# Side-chain changes in a nanobody designed against an EthD domain protein

The target was an EthD domain-containing protein from Mesorhizobium sp. 131-2-1, and the binder was a nanobody of 122 residues. All structures and binding outcomes here were predictions from computer-built interfaces, and none was measured.

Target sequence: MAKMLVIYKTPADPEAFDRHYFEVHVPLAKKLPGLRRYDISRRPIIKRSAGEMPYLVGTLYFDSLADMQSAFATEIGIACAADRRILAPGDDDLTMLLFDVDEV

Starting nanobody: QVQLQESGGGLVQAGGSLRLSCAVSGSTFIAVRMGWYRQAPGKQREFVASIFRDGATIYRDSVKGRFTISRDNAKNTVYLQMNSLKPEDTAVYYCNALFVLSGDGERVKEYWGQGTQVTVSS

Folding the sequences together gives this model.
């Protein structure tokens, strides 16, 4: 199993962000080949550490890191990455982590 | 430099049809995504439909089955066929295009058209 963890900072216009995210981004991302599950954080997020509070945490689930990389090489995957830049135009507006998962 | 020009709007009775067109000029690249949004007076602009470079489509639920988006890459044009029109479809319809500007896919540019009015009378 592999995960993509997408952590958005508070956008300049949260209402506009939410409209675009749910009307445009989510339906697009649900078309990613090999996507097994897609979930998001419910507000409020409880942060147990120092640093900036996240606005929204999205998690996409794939069978492997290889399958995830293949999905994002497709036309839908390219469009998802491009649309993510609409949601988070600045380099500091999101943190994105891609990794394989081990159960411990 | 990139410009989007909508056409095909107008007045139509409920149950009727219209076909919107949007021509892209000023680019030799094919937009990764093209789409349509709409805005009624006093309301927020809302997503209608989008089509991707590979032909995949997404629709707002309220238009699914009535509207069809298509693109002609050779003409750099996107179309919206609107059937079974309802008064609640009345809005200014905006064309939208999303381009990838870098080889790594991390730089993008979004362009909007001027809008075309669609009015559906009962």

Residues are numbered sequentially along each chain, without an antibody numbering scheme.

The starting design sat across two helical stretches of the target. Along the first, nanobody framework residues Q44 and F47 rested against target R19 and V24, respectively, and framework R60 formed a salt bridge with target E23. From the CDR2 loop, I58 lay against target P27, L28 and K31, while T57 made a backbone hydrogen bond to that same lysine. Binder F52 spanned both stretches, touching target L28, I76 and A79.

Along the second stretch, CDR1 placed V32 on target A79 and paired R33 with target D83. CDR2 residues R53 and D54 both met target E75, with R53 forming a salt bridge. In CDR3, L98 touched target A82 and I86, V108 touched target A82 and R85, and E106 paired with target R85.

1. The F29L and G103P variant's predicted affinity rose above that of the starting design. Neither position 29 in CDR1 nor position 103 in CDR3 held a steady contact with the target before or after, so the contacts did not explain the gain. Proline restricts the backbone far more than glycine and may have steadied CDR3, but the two substitutions were not tested separately. Both were carried forward in what became the current lead.

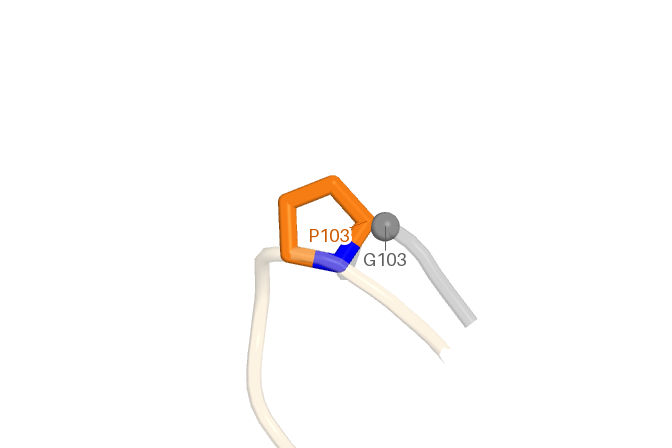
The G103P site, with no target residue near enough to draw; close-ups show the old side chain in gray, the new one in orange and any target residues in blue. Dashes in these pictures mark polar contacts in a single prediction; only those that persist from model to model count as bonds in the text.

2. With F52W and V108L applied, predicted binding to the target was greatly reduced. In the current lead, F52 in CDR2 lay against target L28 and A79, and V108 in CDR3 against target A82 and R85. The variant could not be placed reliably on the target. Both substitutions added bulk where the fit may already have been close, though either could have caused the loss. Neither was kept.

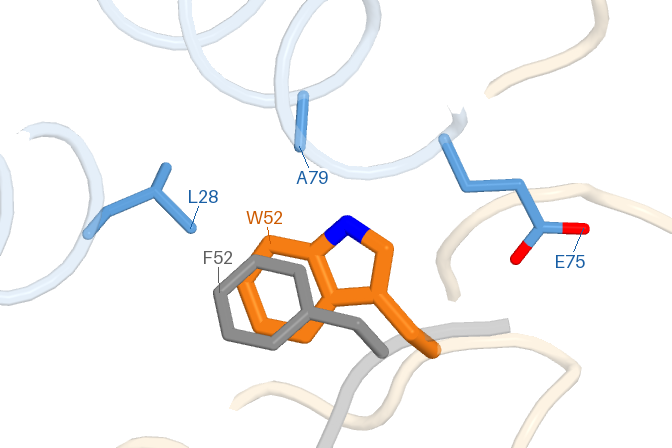
F52W beside target L28, E75 and A79.

3. Per the model, binding after E110Y moved sharply downward relative to the current lead. E110 in CDR3 had leaned on target I86, and with tyrosine there, no dependable bound arrangement emerged. An aromatic ring might seem a natural partner for isoleucine, but this spot may have had room only for a slimmer, more flexible side chain. Glutamate stayed.

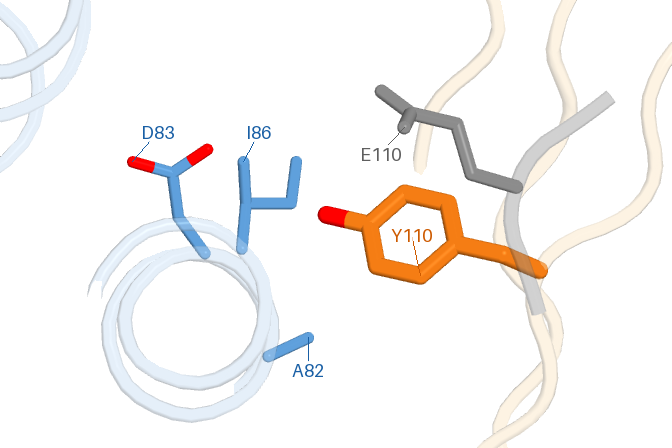
E110Y with target A82, D83 and I86.

4. Here is what I58F did to this binder: it lowered the predicted affinity. Phenylalanine at this CDR2 position touched the same target residues as isoleucine, P27, L28 and K31, but binder R53 lost its packing against target E75. The larger ring may have shifted the loop, preserving its own contacts at a neighbor's expense. The substitution was dropped.

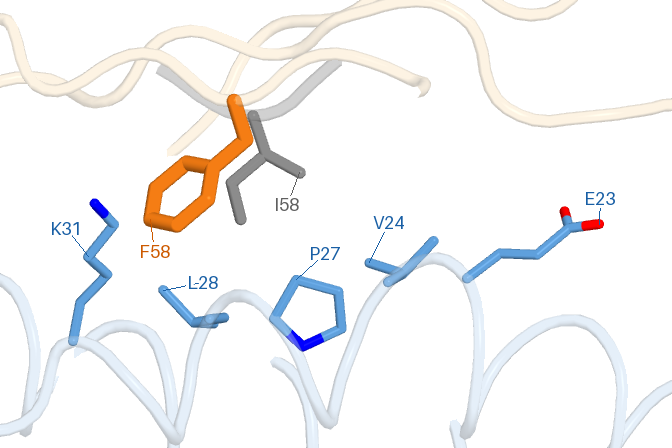
I58F among target E23, V24, P27, L28 and K31.

5. The R33T variant, set against the current lead, was predicted to be a far weaker binder. R33 in CDR1 had formed a salt bridge with target D83, and the threonine version had no convincing placement on the target. Threonine is short and uncharged, so the loss of arginine's reach and positive charge was a likely cause. R33 was retained.

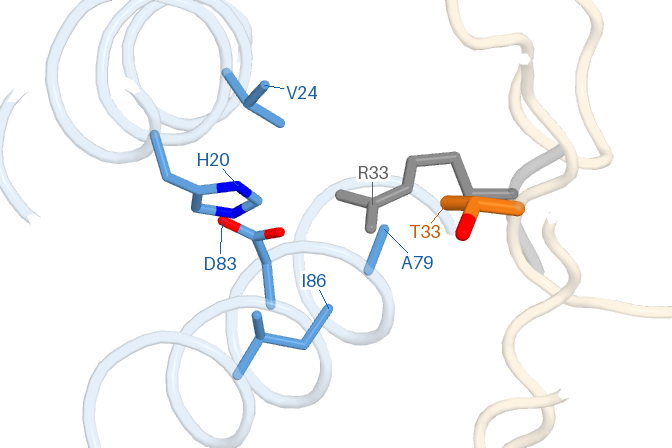
R33T with target H20, V24, A79, D83 and I86.

6. The R33A variant's computed affinity sank far below that of the current lead. Alanine left only a methyl group where arginine had reached target D83, and again the model found no trustworthy complex. This suggested that the trouble with threonine had been the missing arginine more than threonine's branched shape. The lead was unchanged.

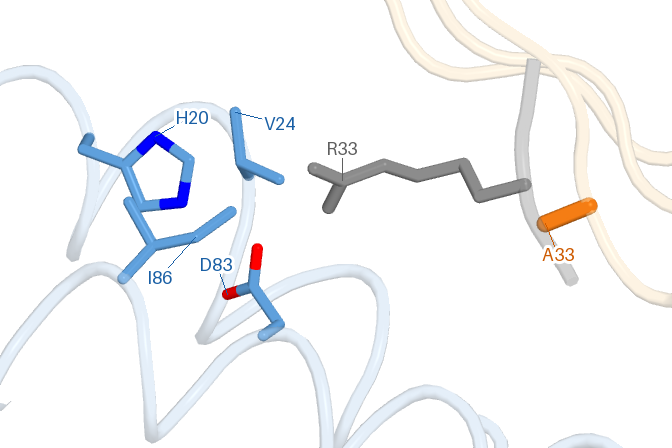
R33A with target H20, V24, D83 and I86.

7. With I58V applied, modelled binding was reduced. Valine is one carbon shorter than isoleucine, and it kept the contact with target P27 while losing those with L28 and K31. Binder R53 also stopped packing against target E75, as it had with I58F. Since both a larger and a smaller hydrophobic residue fared worse, isoleucine appeared to suit this space, and it stayed.

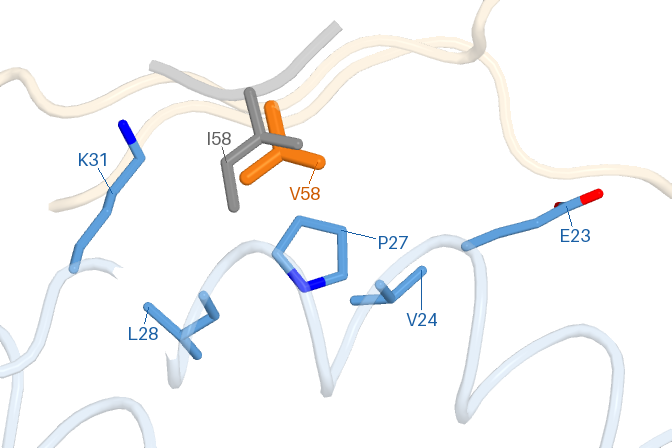
I58V among target E23, V24, P27, L28 and K31.

8. Per the model, binding after F99Y, E106D and K109A moved upward relative to the current lead. All three lay in CDR3, but positions 99 and 109 had no lasting target contact in either form. E106 had made salt bridges with target R84 and R85, plus a backbone hydrogen bond to R85. The shorter aspartate kept both links to R85 and gave up the one to R84. These contacts offered no clear reason for the gain, and no single substitution could be credited. All three entered the current lead.

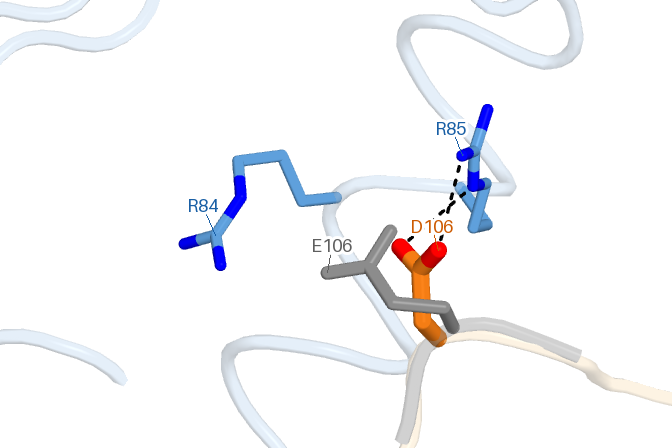
E106D beside target R84 and R85.

9. Here is what V32F did to the nanobody: it cut the expected affinity steeply. V32 in CDR1 had rested on target A79, whereas the phenylalanine variant had no reliable position on the target. An alanine on a helix lets a partner approach closely, so there was probably too little space for a ring. Valine was kept.

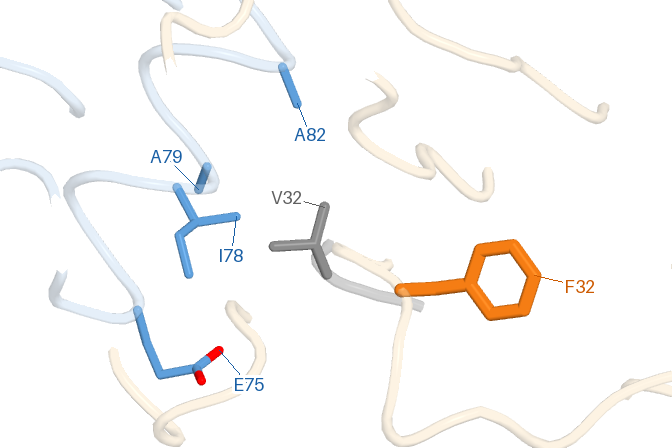
V32F laid onto the earlier design's pose, with target E75, I78, A79 and A82.

10. The D54S and D106I variant, set against the current lead, was a weaker binder in the prediction. In CDR2, D54 had packed against target E75, while serine only grazed E75 and I76. In CDR3, I106 kept the backbone hydrogen bond to target R85 but replaced the salt bridge with simple packing. Elsewhere, binder A56 gained a contact with target K31 as binder I58 lost its own. Binder R53 also lost its packing on target E75, and binder G105 its backbone hydrogen bond with target A82. The fit seemed to have loosened in both loops, and the pair was discarded without either being isolated.

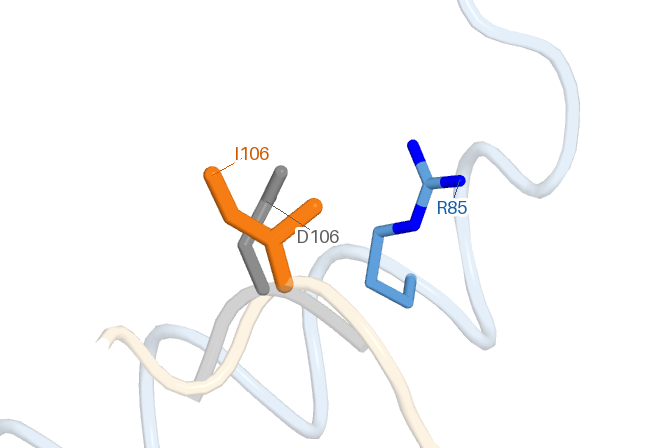
D106I beside target R85.

11. The R53H and D104I variant's predicted affinity fell far below that of the current lead. R53 in CDR2 had both packed against target E75 and formed a salt bridge with it, while D104 in CDR3 had only brushed target A81. No credible complex was found for the variant. Histidine is shorter than arginine and mostly neutral, making a lost salt bridge a plausible cause, although the new isoleucine could also have contributed. Neither was adopted.

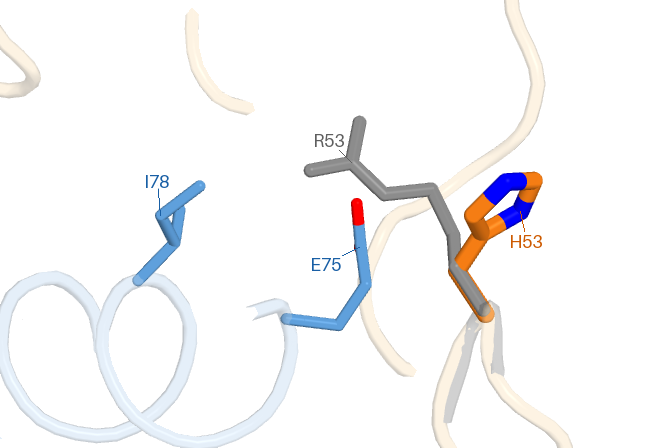
R53H laid onto the earlier design's pose, with target E75 and I78.

12. With R33A and D106E applied, expected binding was severely reduced. These substitutions removed the binder's salt-bridge partner for target D83 and lengthened its partner for target R85, and the resulting placement was too uncertain to read. R33A had already caused a large drop alone, whereas glutamate at 106 had been present in earlier leads, so the missing arginine was the likelier explanation. The current lead stood.

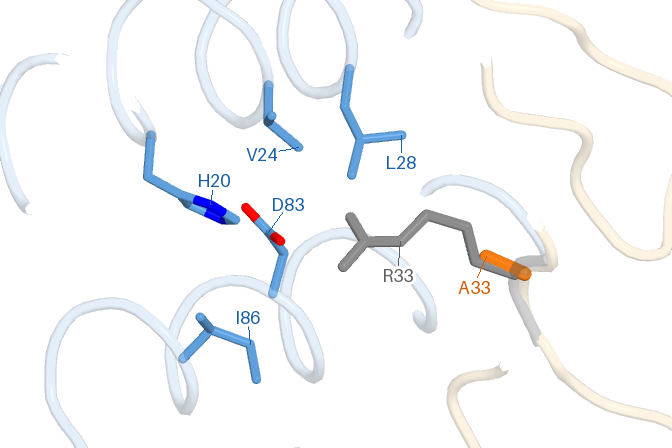
R33A laid onto the earlier design's pose, with target H20, V24, L28, D83 and I86.

13. Per the model, binding after R33V moved far downward from the current lead. Valine offered hydrophobic surface but no charge to pair with target D83, and the nanobody again lacked a well-defined bound position. Threonine, alanine and valine had now given the same result, consistent with a need for a long, positively charged side chain here. Arginine remained.

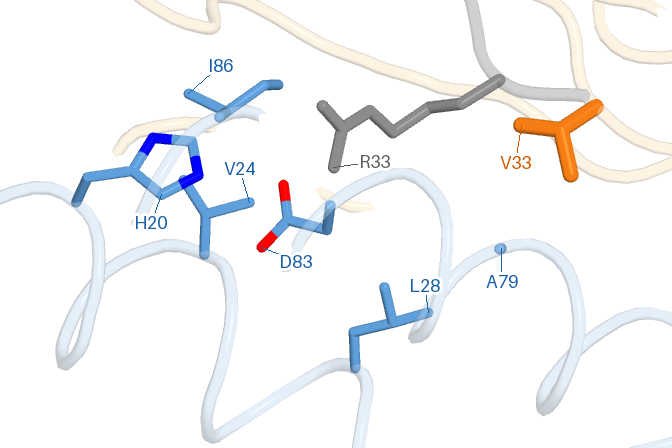
R33V with target H20, V24, L28, A79, D83 and I86.

14. Here is what R53L, I58V and L98Y did together: they greatly lowered the computed affinity. In the current lead, R53 paired with target E75, I58 covered target P27, L28 and K31, and L98 in CDR3 sat on target A82 and I86. The variant yielded no interface reliable enough to inspect. I58V alone had cost less in an earlier lead, which suggested further harm from the lost charge at 53, the added bulk at 98, or both. None was carried forward.

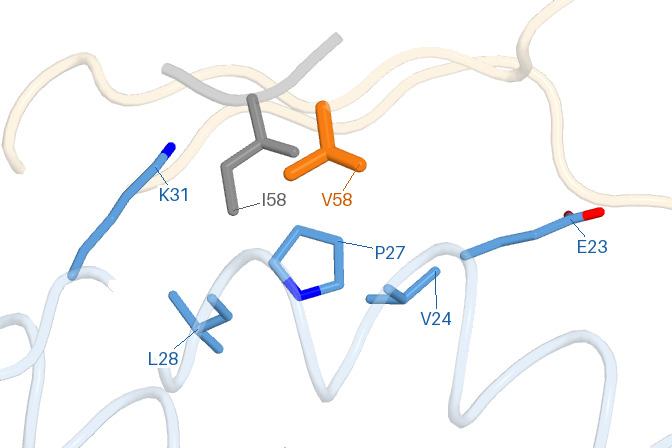
I58V with target E23, V24, P27, L28 and K31.

15. The D54Y and D106E variant, set against the current lead, was modelled as a weaker binder. Tyrosine at 54 kept the contact with target E75 and added target I76. Glutamate at 106 kept both links to target R85 and regained the salt bridge with target R84. Despite these additions, binder R53 lost its packing on target E75. That loss may have outweighed the new contacts, though the separate effects of the substitutions were unknown. Both were set aside.

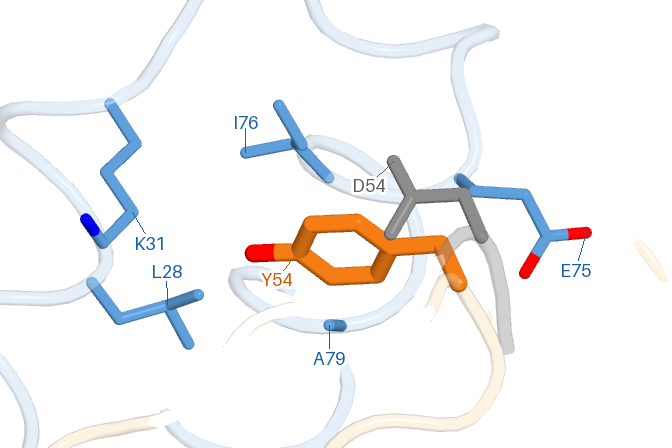
D54Y with target L28, K31, E75, I76 and A79.

16. The F52Y variant's predicted affinity rose above that of the current lead. Tyrosine preserved the ring's contacts with target L28 and A79, and nearby binder D54 gained a contact with target I76. No hydrogen bond to the target was seen for the added hydroxyl, so the benefit may have come from a subtle settling of CDR2. The substitution was kept.

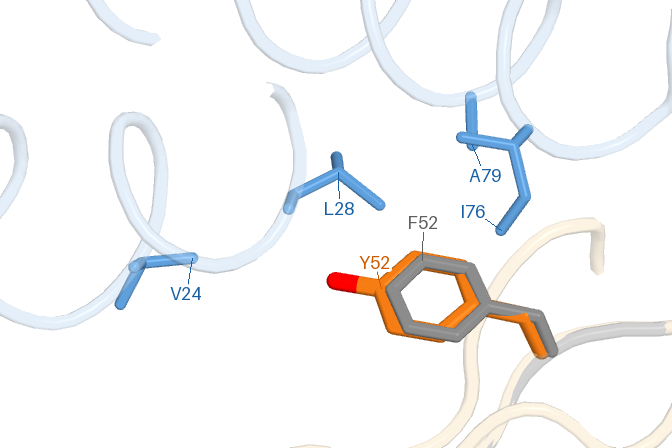
F52Y among target V24, L28, I76 and A79.

The F52Y variant was the best design overall. It carried F29L, F52Y, F99Y, G103P, D106 in place of the original glutamate, and K109A. It was predicted to bind far better than the starting nanobody, and its interface was modelled with confidence.

Final nanobody: QVQLQESGGGLVQAGGSLRLSCAVSGSTLIAVRMGWYRQAPGKQREFVASIYRDGATIYRDSVKGRFTISRDNAKNTVYLQMNSLKPEDTAVYYCNALYVLSPDGDRVAEYWGQGTQVTVSS

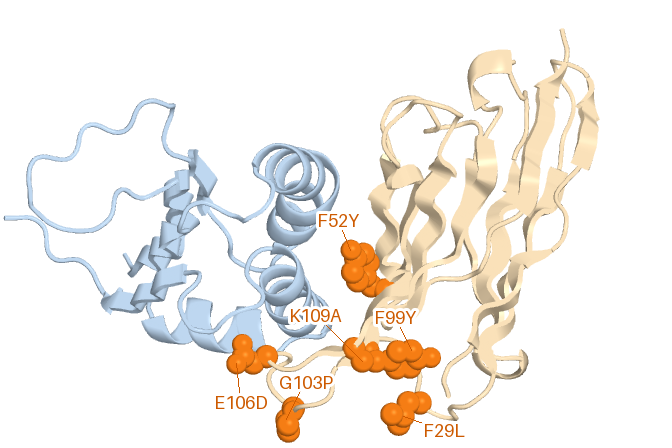
The whole final complex, with the target in pale blue, the binder in pale orange and the side chains that differ from the start as orange spheres.

Taken together, the predictions favored a binder that met this target's charged helical surface with opposite charges. The clearest case was binder R33 against target D83, where every replacement tried caused a large predicted loss. The final design also paired binder R53 with target E75, binder D106 with target R85, and binder R60 with target E23. The evidence for these was thinner, since positions 53 and 106 changed only alongside others and R60 was never varied.

Among those charges, the predictions favored closely sized packing residues: valine at binder position 32 against target A79, isoleucine at 58 against target P27, L28 and K31, and tyrosine at 52 against target L28 and A79. Binder L98, V100, V108 and E110 covered the target surface formed by I78, A82, R85 and I86, helped by a backbone hydrogen bond from binder G105. Framework Q44 and F47 lay against target R19, E23 and V24.

The changes to avoid, by these predictions, were removing binder R33, shortening I58, and putting the tested aromatic rings at binder positions 32, 58 or 110. Combinations that enlarged positions 52 and 108, or replaced R53 or D54, also fared poorly, and lost packing between binder R53 and target E75 was a recurring warning sign. The favored variants made only conservative substitutions at contact positions and confined bolder ones to loop residues with no steady hold on the target.